Shaping a nanobody against a Kyrpidia Fic protein

Target sequence, from the Kyrpidia protein Fic (filamentation induced by cAMP): MKQAELDEWAKELAPELGESPARTRELVQAVYDGLARYNALESFPAETIRTTIRCHLKAFWPRFRTASGPGGRSISR

Starting nanobody sequence: QVQLQESGGGLVQAGDSLRLSCAASGRTSNILLMGWFRQAPGKEREFVAASVGSTNYADSVKGRFTISRNNAKNTVYLQMNSLKPEDTAVYYCVALEFTYDSSSGRITVTRYWGQGTQVTVSS

Predicted complex (target, then binder):
Amino acid sequence: MKQAELDEWAKELAPELGESPARTRELVQAVYDGLARYNALESFPAETIRTTIRCHLKAFWPRFRTASGPGGRSISR
Amino acid sequence: QVQLQESGGGLVQAGDSLRLSCAASGRTSNILLMGWFRQAPGKEREFVAASVGSTNYADSVKGRFTISRNNAKNTVYLQMNSLKPEDTAVYYCVALEFTYDSSSGRITVTRYWGQGTQVTVSS
Repeated sequence: MKQAELDEWAKELAPELGESPARTRELVQAVYDGLARYNALESFPAETIRTTIRCHLKAFWPRFRTASGPGGRSISR
Repeated sequence: QVQLQESGGGLVQAGDSLRLSCAASGRTSNILLMGWFRQAPGKEREFVAASVGSTNYADSVKGRFTISRNNAKNTVYLQMNSLKPEDTAVYYCVALEFTYDSSSGRITVTRYWGQGTQVTVSS
């Protein structure tokens, strides 16, 4: 999956997360960067990478979207 | 921290079936993806199949191979039917573990490989 594909896909994913397209794009980028560290993006089909990001964000993001204060999460709030 | 152990490889004839297994042990609670890659002599390692919420297959094996997963046993299976000589390779189990530091929001993805199991398909 290439960096250039994230913009369009984040628009499609945003309703599933209950977030704006811009916010979703930031969340997707954070997971994408984690996958890139291990060269996983080149090893797996784009569909597999998209499914991995989607499943992770749907499981993870609702638990953390209400964080506040100086120690809060940095992945776009 | 995660160990993957494959089993089920062997020598078979074209048209035969084999079932591969891969058991994960250790810290397995954060494993999201489990799957299979293969590497034939002189070729790069290539994707075969993955289980992550849904199943995904390489085009060359669709309809012949089926991936399944038992999350209670942290085990993934690859049922290989209608085997062809071009399926000859070392088959590697793969797992992706996702870890978060909730205070920093950093995401760590760790990839684990098994030792590999040889599948040889003679004509």

The site is largely helical. The nanobody's CDR3 lies along target residues from Ala30 to Tyr38 and reaches His56, Phe60 and Phe64, while CDR2 meets Glu47, Thr48, Thr51 and Thr52. The target's Phe44, in a loop, sits among hydrophobic side chains from CDR1, CDR3 and the framework. Numbering runs sequentially along each chain, without an antibody scheme.

All structures and effects on binding described here are computed, and none is measured in a laboratory. Each variant carries one mutation and is compared with the parent, the best design up to that point.

What happens with tyrosine in place of Phe98, a CDR3 residue that packs against the target's Val31, Leu35, Thr52 and His56?

Result: Predicted binding is weaker. The ring keeps Val31 and His56 but trades Leu35 and Thr52 for Phe60 and Phe64, and the binder's Asn56 loses its hydrogen bond to the target's Glu47. The added hydroxyl probably fits poorly in this largely nonpolar spot, shifting the ring.

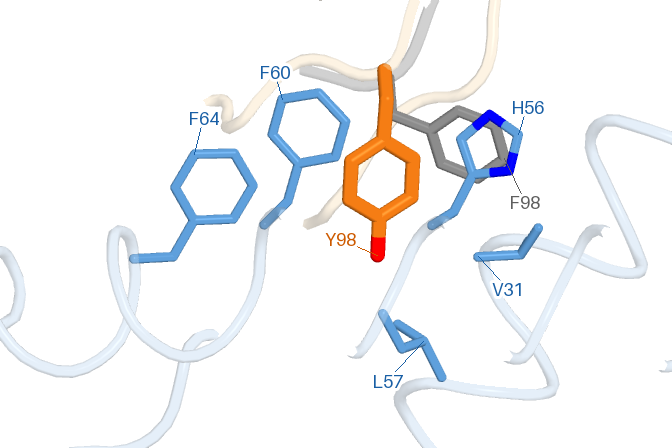
Tyrosine in place of Phe98 near target Val31, His56, Phe60 and Phe64, with the old binder laid onto the new pose (old side chain gray, new orange, target blue). Dashes in these pictures mark polar contacts in a single prediction; only those that persist from model to model count as bonds in the text.

Leu96 in CDR3 rests against the target's Phe44. What does lysine do in its place?

Result: The variant is far less likely to bind, by the model, and no reliable pose emerges. A plausible cause is the cost of burying a charge in the hydrophobic cluster around Phe44.

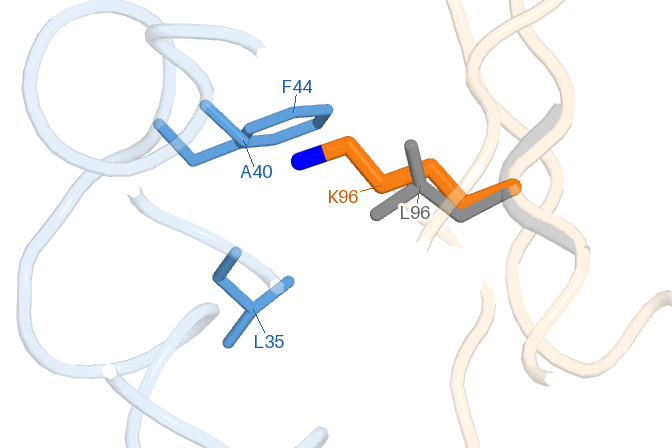
Lysine in place of Leu96, laid onto the parent's pose, near target Leu35, Ala40 and Phe44.

Asn56 in CDR2 hydrogen-bonds to the target's Glu47 and touches Thr48. How does histidine fare in its place?

Result: Predicted affinity is higher, and this variant becomes the parent. Histidine gives up the bond to Glu47 but lies against Glu47, Thr48 and Thr51 and hydrogen-bonds to Thr48. The backbone of the binder's Ser104 also bonds to the target's Ser76. The compact polar ring seems to cover more of this helix while still supplying a hydrogen bond.

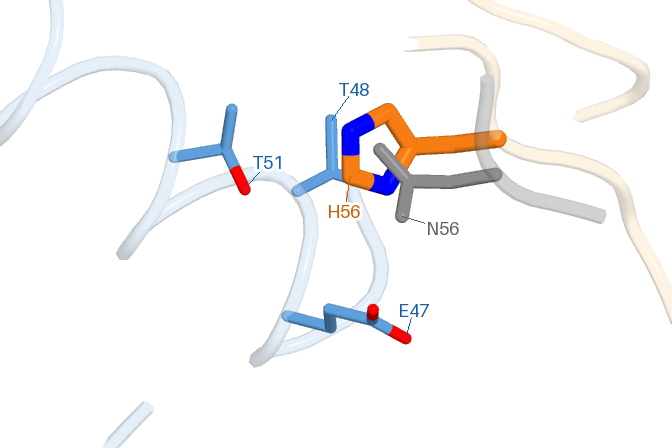
Histidine in place of Asn56, with target Glu47, Thr48 and Thr51.

What about isoleucine in place of Arg111, the CDR3 residue that leans on the target's Tyr38 and hydrogen-bonds to its backbone?

Result: This mutation is expected to reduce affinity. Isoleucine still touches Tyr38, but its side chain cannot donate a hydrogen bond, and that loss likely accounts for the drop.

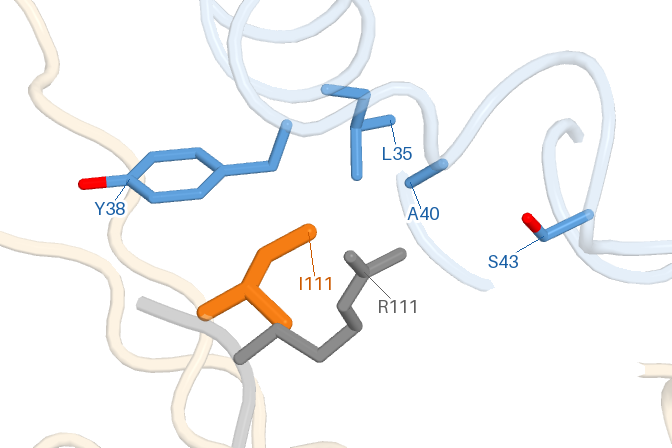
Isoleucine in place of Arg111, with target Leu35, Tyr38, Ala40 and Ser43.

Gly105 in CDR3 makes a backbone-to-backbone hydrogen bond with the target's Ser76. What follows from arginine in its place?

Result: Predicted binding is essentially unchanged, and the parent is kept. The arginine sits near the target's Arg23, a like charge, while the binder's residues 104 to 107 lose contacts with the target's Ile75, Ser76 and Arg77. The contacts do not explain why this costs so little.

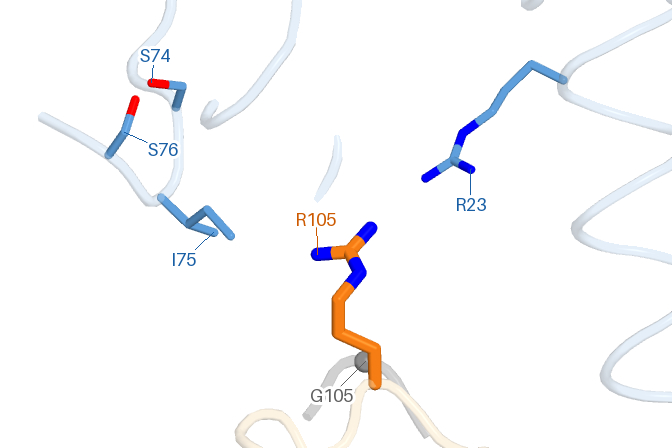
Arginine in place of Gly105, with target Arg23, Ser74, Ile75 and Ser76.

How does the design respond to alanine in place of Leu33, a CDR1 residue in contact with the target's Phe44?

Result: It ranks far worse, and the model cannot place it with confidence. Trimming leucine to a methyl group presumably leaves a gap beside Phe44, suggesting that this cluster needs bulk as well as nonpolar character.

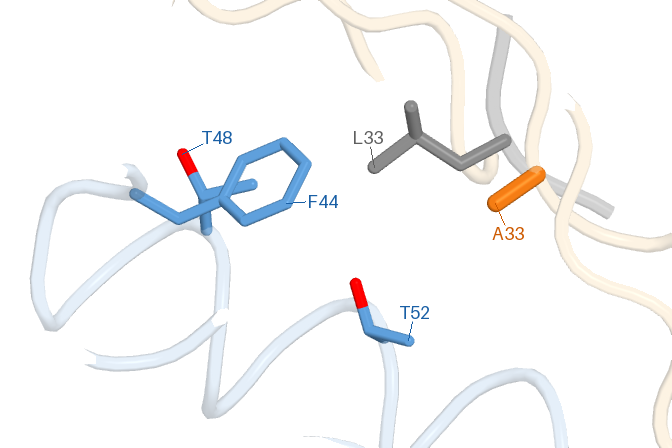
Alanine in place of Leu33, with target Phe44, Thr48 and Thr52.

Val52 in CDR2 sits against the target's Thr51, Thr52 and Cys55. What is the effect of isoleucine in its place?

Result: Predicted affinity is lower. Isoleucine touches the same residues, while the binder's Leu32 loses contact with the target's Thr52. Valine may already fill the space, so that an extra carbon only nudges the neighbors.

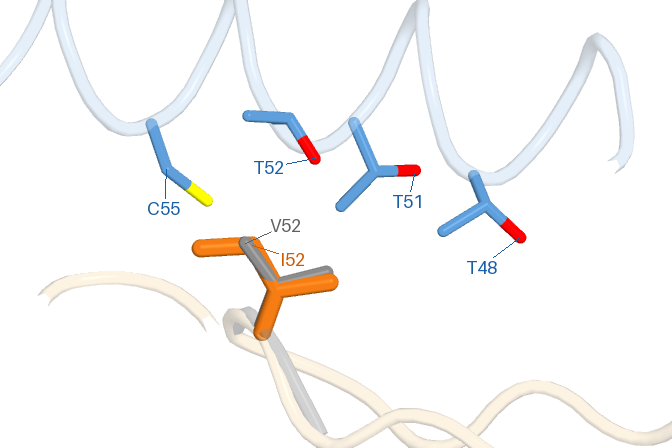
Isoleucine in place of Val52, with target Thr48, Thr51, Thr52 and Cys55.

The binder's His56 covers the target's Glu47, Thr48 and Thr51, with a hydrogen bond to Thr48. What does arginine bring in its place?

Result: Predicted binding is much weaker. Arginine forms a salt bridge with Glu47 and a hydrogen bond to Thr51, but the bond to Thr48 goes, as do the CDR3 backbone bonds to the target's Ser76. Since histidine outranks both asparagine and arginine, a snug fit appears to matter more here than pairing with Glu47.

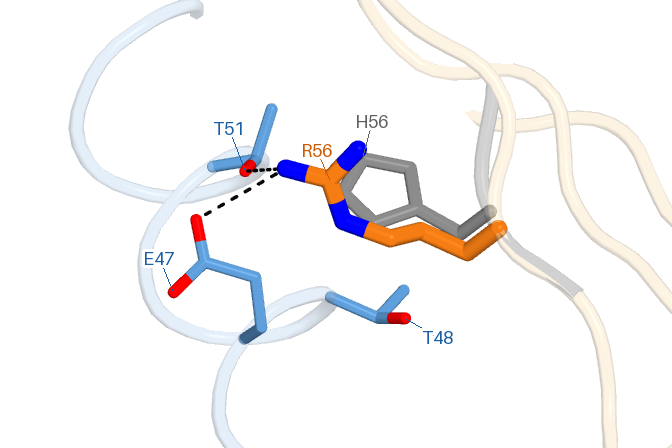
Arginine in place of the binder's His56, with target Glu47, Thr48 and Thr51.

What comes of asparagine in place of Leu32, which packs from CDR1 onto the target's Thr52, Cys55 and His56?

Result: The mutation is expected to enhance affinity, and it joins histidine 56 in the new parent. Asparagine only grazes those residues. In CDR3, however, Phe98 regains a contact with the target's Leu35, and Tyr100 reaches Ile75 and hydrogen-bonds to the backbone of Ser74. A less bulky, polar residue at 32 may let CDR3 settle more closely.

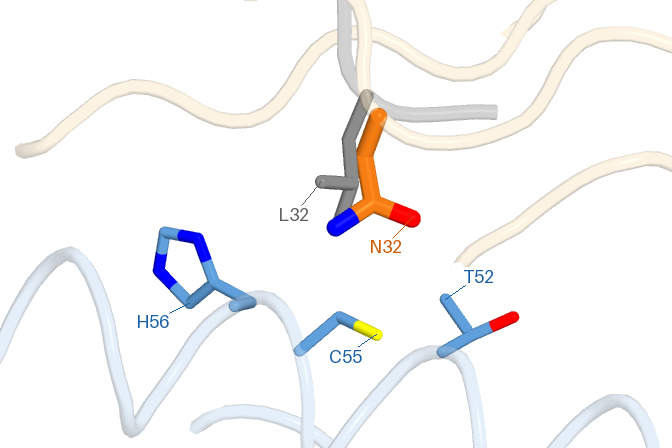
Asparagine in place of Leu32, with target Thr52, Cys55 and His56.

Ile107 in CDR3 now lies against the target's His56 and Phe60. How does its isomer leucine do in its place?

Result: The variant ranks far worse. Leucine touches the target's Val31 instead, the binder's Phe98 leaves Leu35, and the hydrogen bonds from Tyr100 and Ser104 to the target's loop disappear. With size unchanged, isoleucine's branching near the backbone is probably what holds CDR3 in shape.

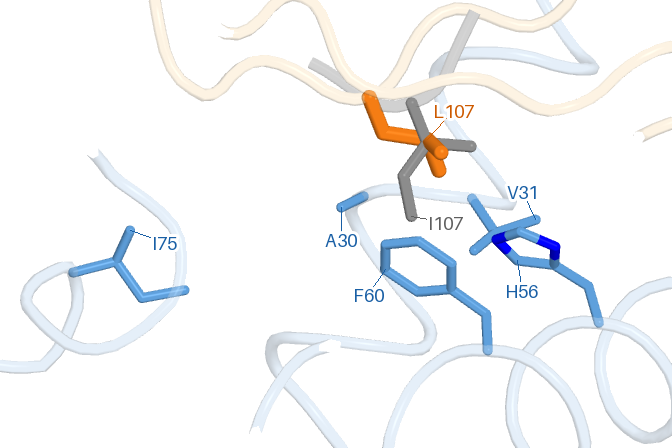
Leucine in place of Ile107, with target Ala30, Val31, His56, Phe60 and Ile75.

What if aspartate stands in place of Ser54, a CDR2 residue that just brushes the target's Thr51?

Result: Predicted affinity stays about level, so the parent remains. Aspartate comes near the like-charged Glu47 of the target, and the binder's His56 swaps its packing on Thr51 for a hydrogen bond. This position is likely peripheral enough to tolerate the charge.

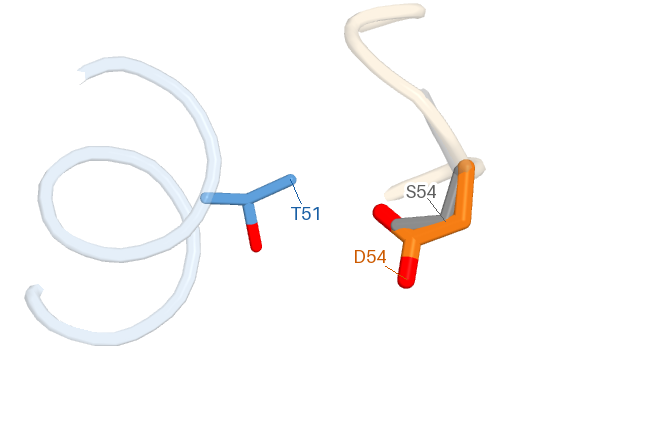
Aspartate in place of Ser54, with target Thr51.

Val109 in CDR3 nestles against the target's Gly34 and Leu35. What changes with threonine in its place?

Result: Binding is far less likely, by the model. Threonine keeps Gly34 and gains contact and a backbone hydrogen bond with Tyr38, but it loses Leu35, and the binder's Tyr100 lets go of the target's Ser74 and Ile75. The two side chains are similar in shape, which points to the hydroxyl as a poor match for this nonpolar patch.

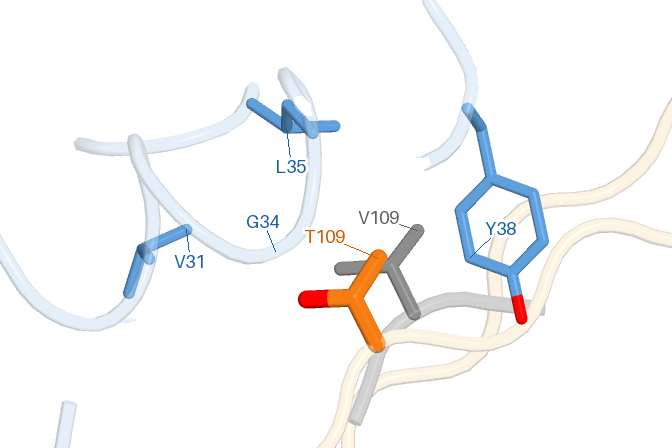
Threonine in place of Val109, with target Val31, Gly34, Leu35 and Tyr38.

Ala50 in CDR2 makes only glancing contact with the target's Thr48. What does glutamate do in its place?

Result: Predicted affinity is much lower, with no dependable pose. Glutamate probably forces bulk and charge into a tight space near the target's Phe44 and Thr48. A light contact need not mean spare room.

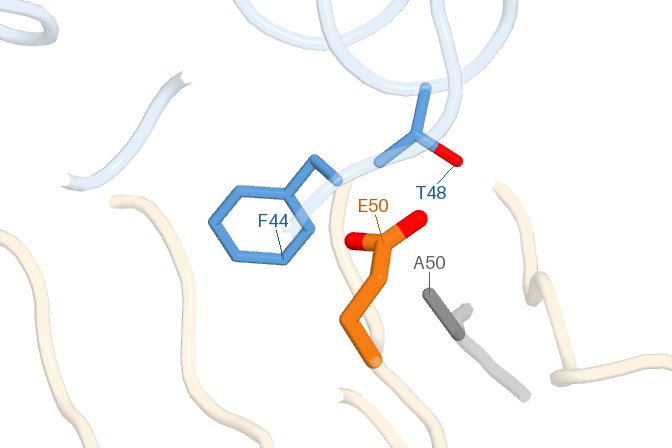
Glutamate in place of Ala50, with target Phe44 and Thr48.

Arg106 in CDR3 lies along the target's Ser76 and Arg77, hydrogen-bonds to the Arg77 backbone and sits near the like-charged Arg37. How does lysine compare in its place?

Result: Predicted binding is weaker. Lysine keeps the packing and the nearby like charge but lacks the hydrogen bond, and the binder's Phe98 and Val109 both lose the target's Leu35. Arginine's value seems to lie in the reach and bonding of its guanidinium group, beyond charge alone.

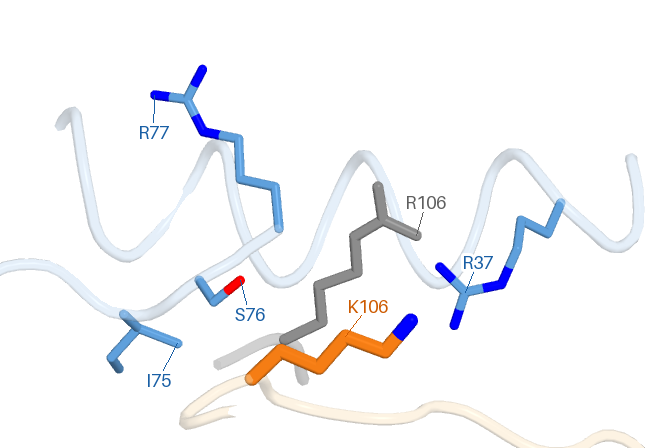
Lysine in place of Arg106, with target Arg37, Ile75, Ser76 and Arg77.

What happens with methionine in place of Asn32, which lightly touches the target's Thr52, Cys55 and His56?

Result: This is expected to reduce affinity sharply. Methionine packs onto Cys55 and His56, yet the binder's Tyr100, Ser104 and Gly105 lose their hydrogen bonds to the target's Ser74 and Ser76. As with leucine, closer hydrophobic contact here appears to come at the expense of CDR3.

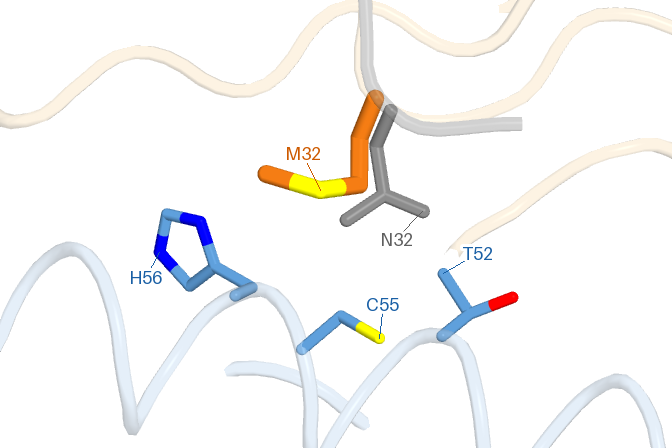
Methionine in place of Asn32, with target Thr52, Cys55 and His56.

Tyr100 in CDR3 contacts the target's Phe60, Phe64, Arg73 and Ile75 and hydrogen-bonds to the Ser74 backbone. What follows from glycine in its place?

Result: The variant ranks far worse. Glycine scarcely reaches Phe60, and the binder's Ser104 and Gly105 lose their bonds to the target's Ser76. The ring likely ties the target's helix and loop to CDR3, and glycine's flexibility may add to the loss.

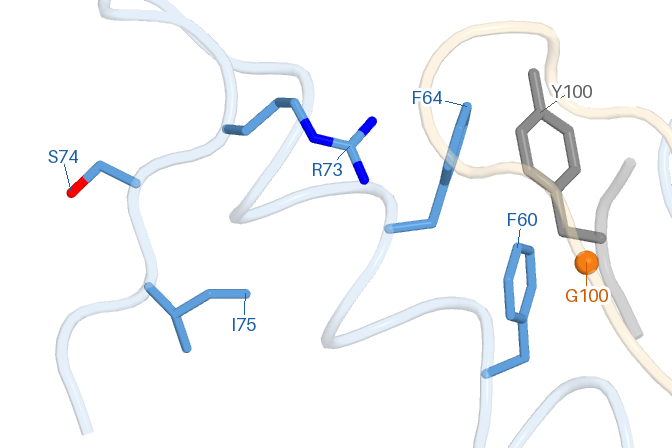
Glycine in place of Tyr100, with target Phe60, Phe64, Arg73, Ser74 and Ile75.

The best design overall has histidine in place of Asn56 and asparagine in place of Leu32. It ranks far better than the starting nanobody, and its interface is predicted with confidence.

Final sequence: QVQLQESGGGLVQAGDSLRLSCAASGRTSNINLMGWFRQAPGKEREFVAASVGSTHYADSVKGRFTISRNNAKNTVYLQMNSLKPEDTAVYYCVALEFTYDSSSGRITVTRYWGQGTQVTVSS

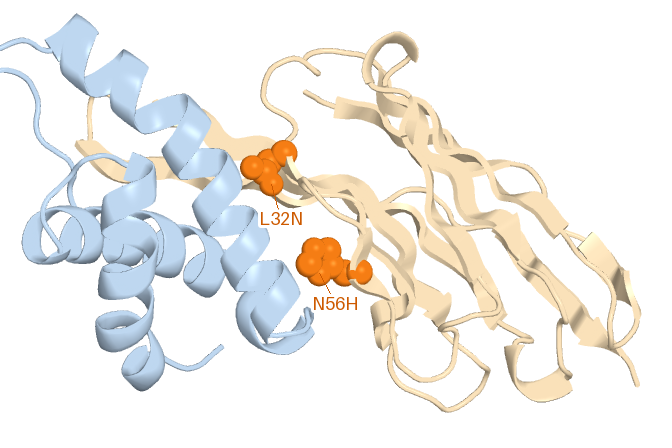
The final complex, with the target pale blue, the binder pale orange and the side chains that differ from the start as orange spheres.

So what does this target want from a binder? The predictions favor a full hydrophobic enclosure for its Phe44, formed by the binder's Leu33 and Leu96 together with framework Phe37 and Phe47, which are not varied here. On the neighboring helices they favor closely fitting nonpolar side chains: Phe98, Ile107 and Val109 in CDR3 and Val52 in CDR2. The binder's Tyr100 supplies both an aromatic ring and a hydrogen bond, while Arg106 and Arg111 bond to the target's backbone. Binder position 56 does best with a compact polar ring, and position 32 with a modest polar side chain.

The predictions disfavor charge at binder positions 50 and 96, less bulk at 33 or 100, added hydroxyls at 98 or 109, long side chains at 32 or 56, and even small changes of shape at 52 or 107. Positions 54 and 105 tolerate the charged residues tried, without gain. A new salt bridge or closer local packing is not enough when CDR3 loses its contacts elsewhere.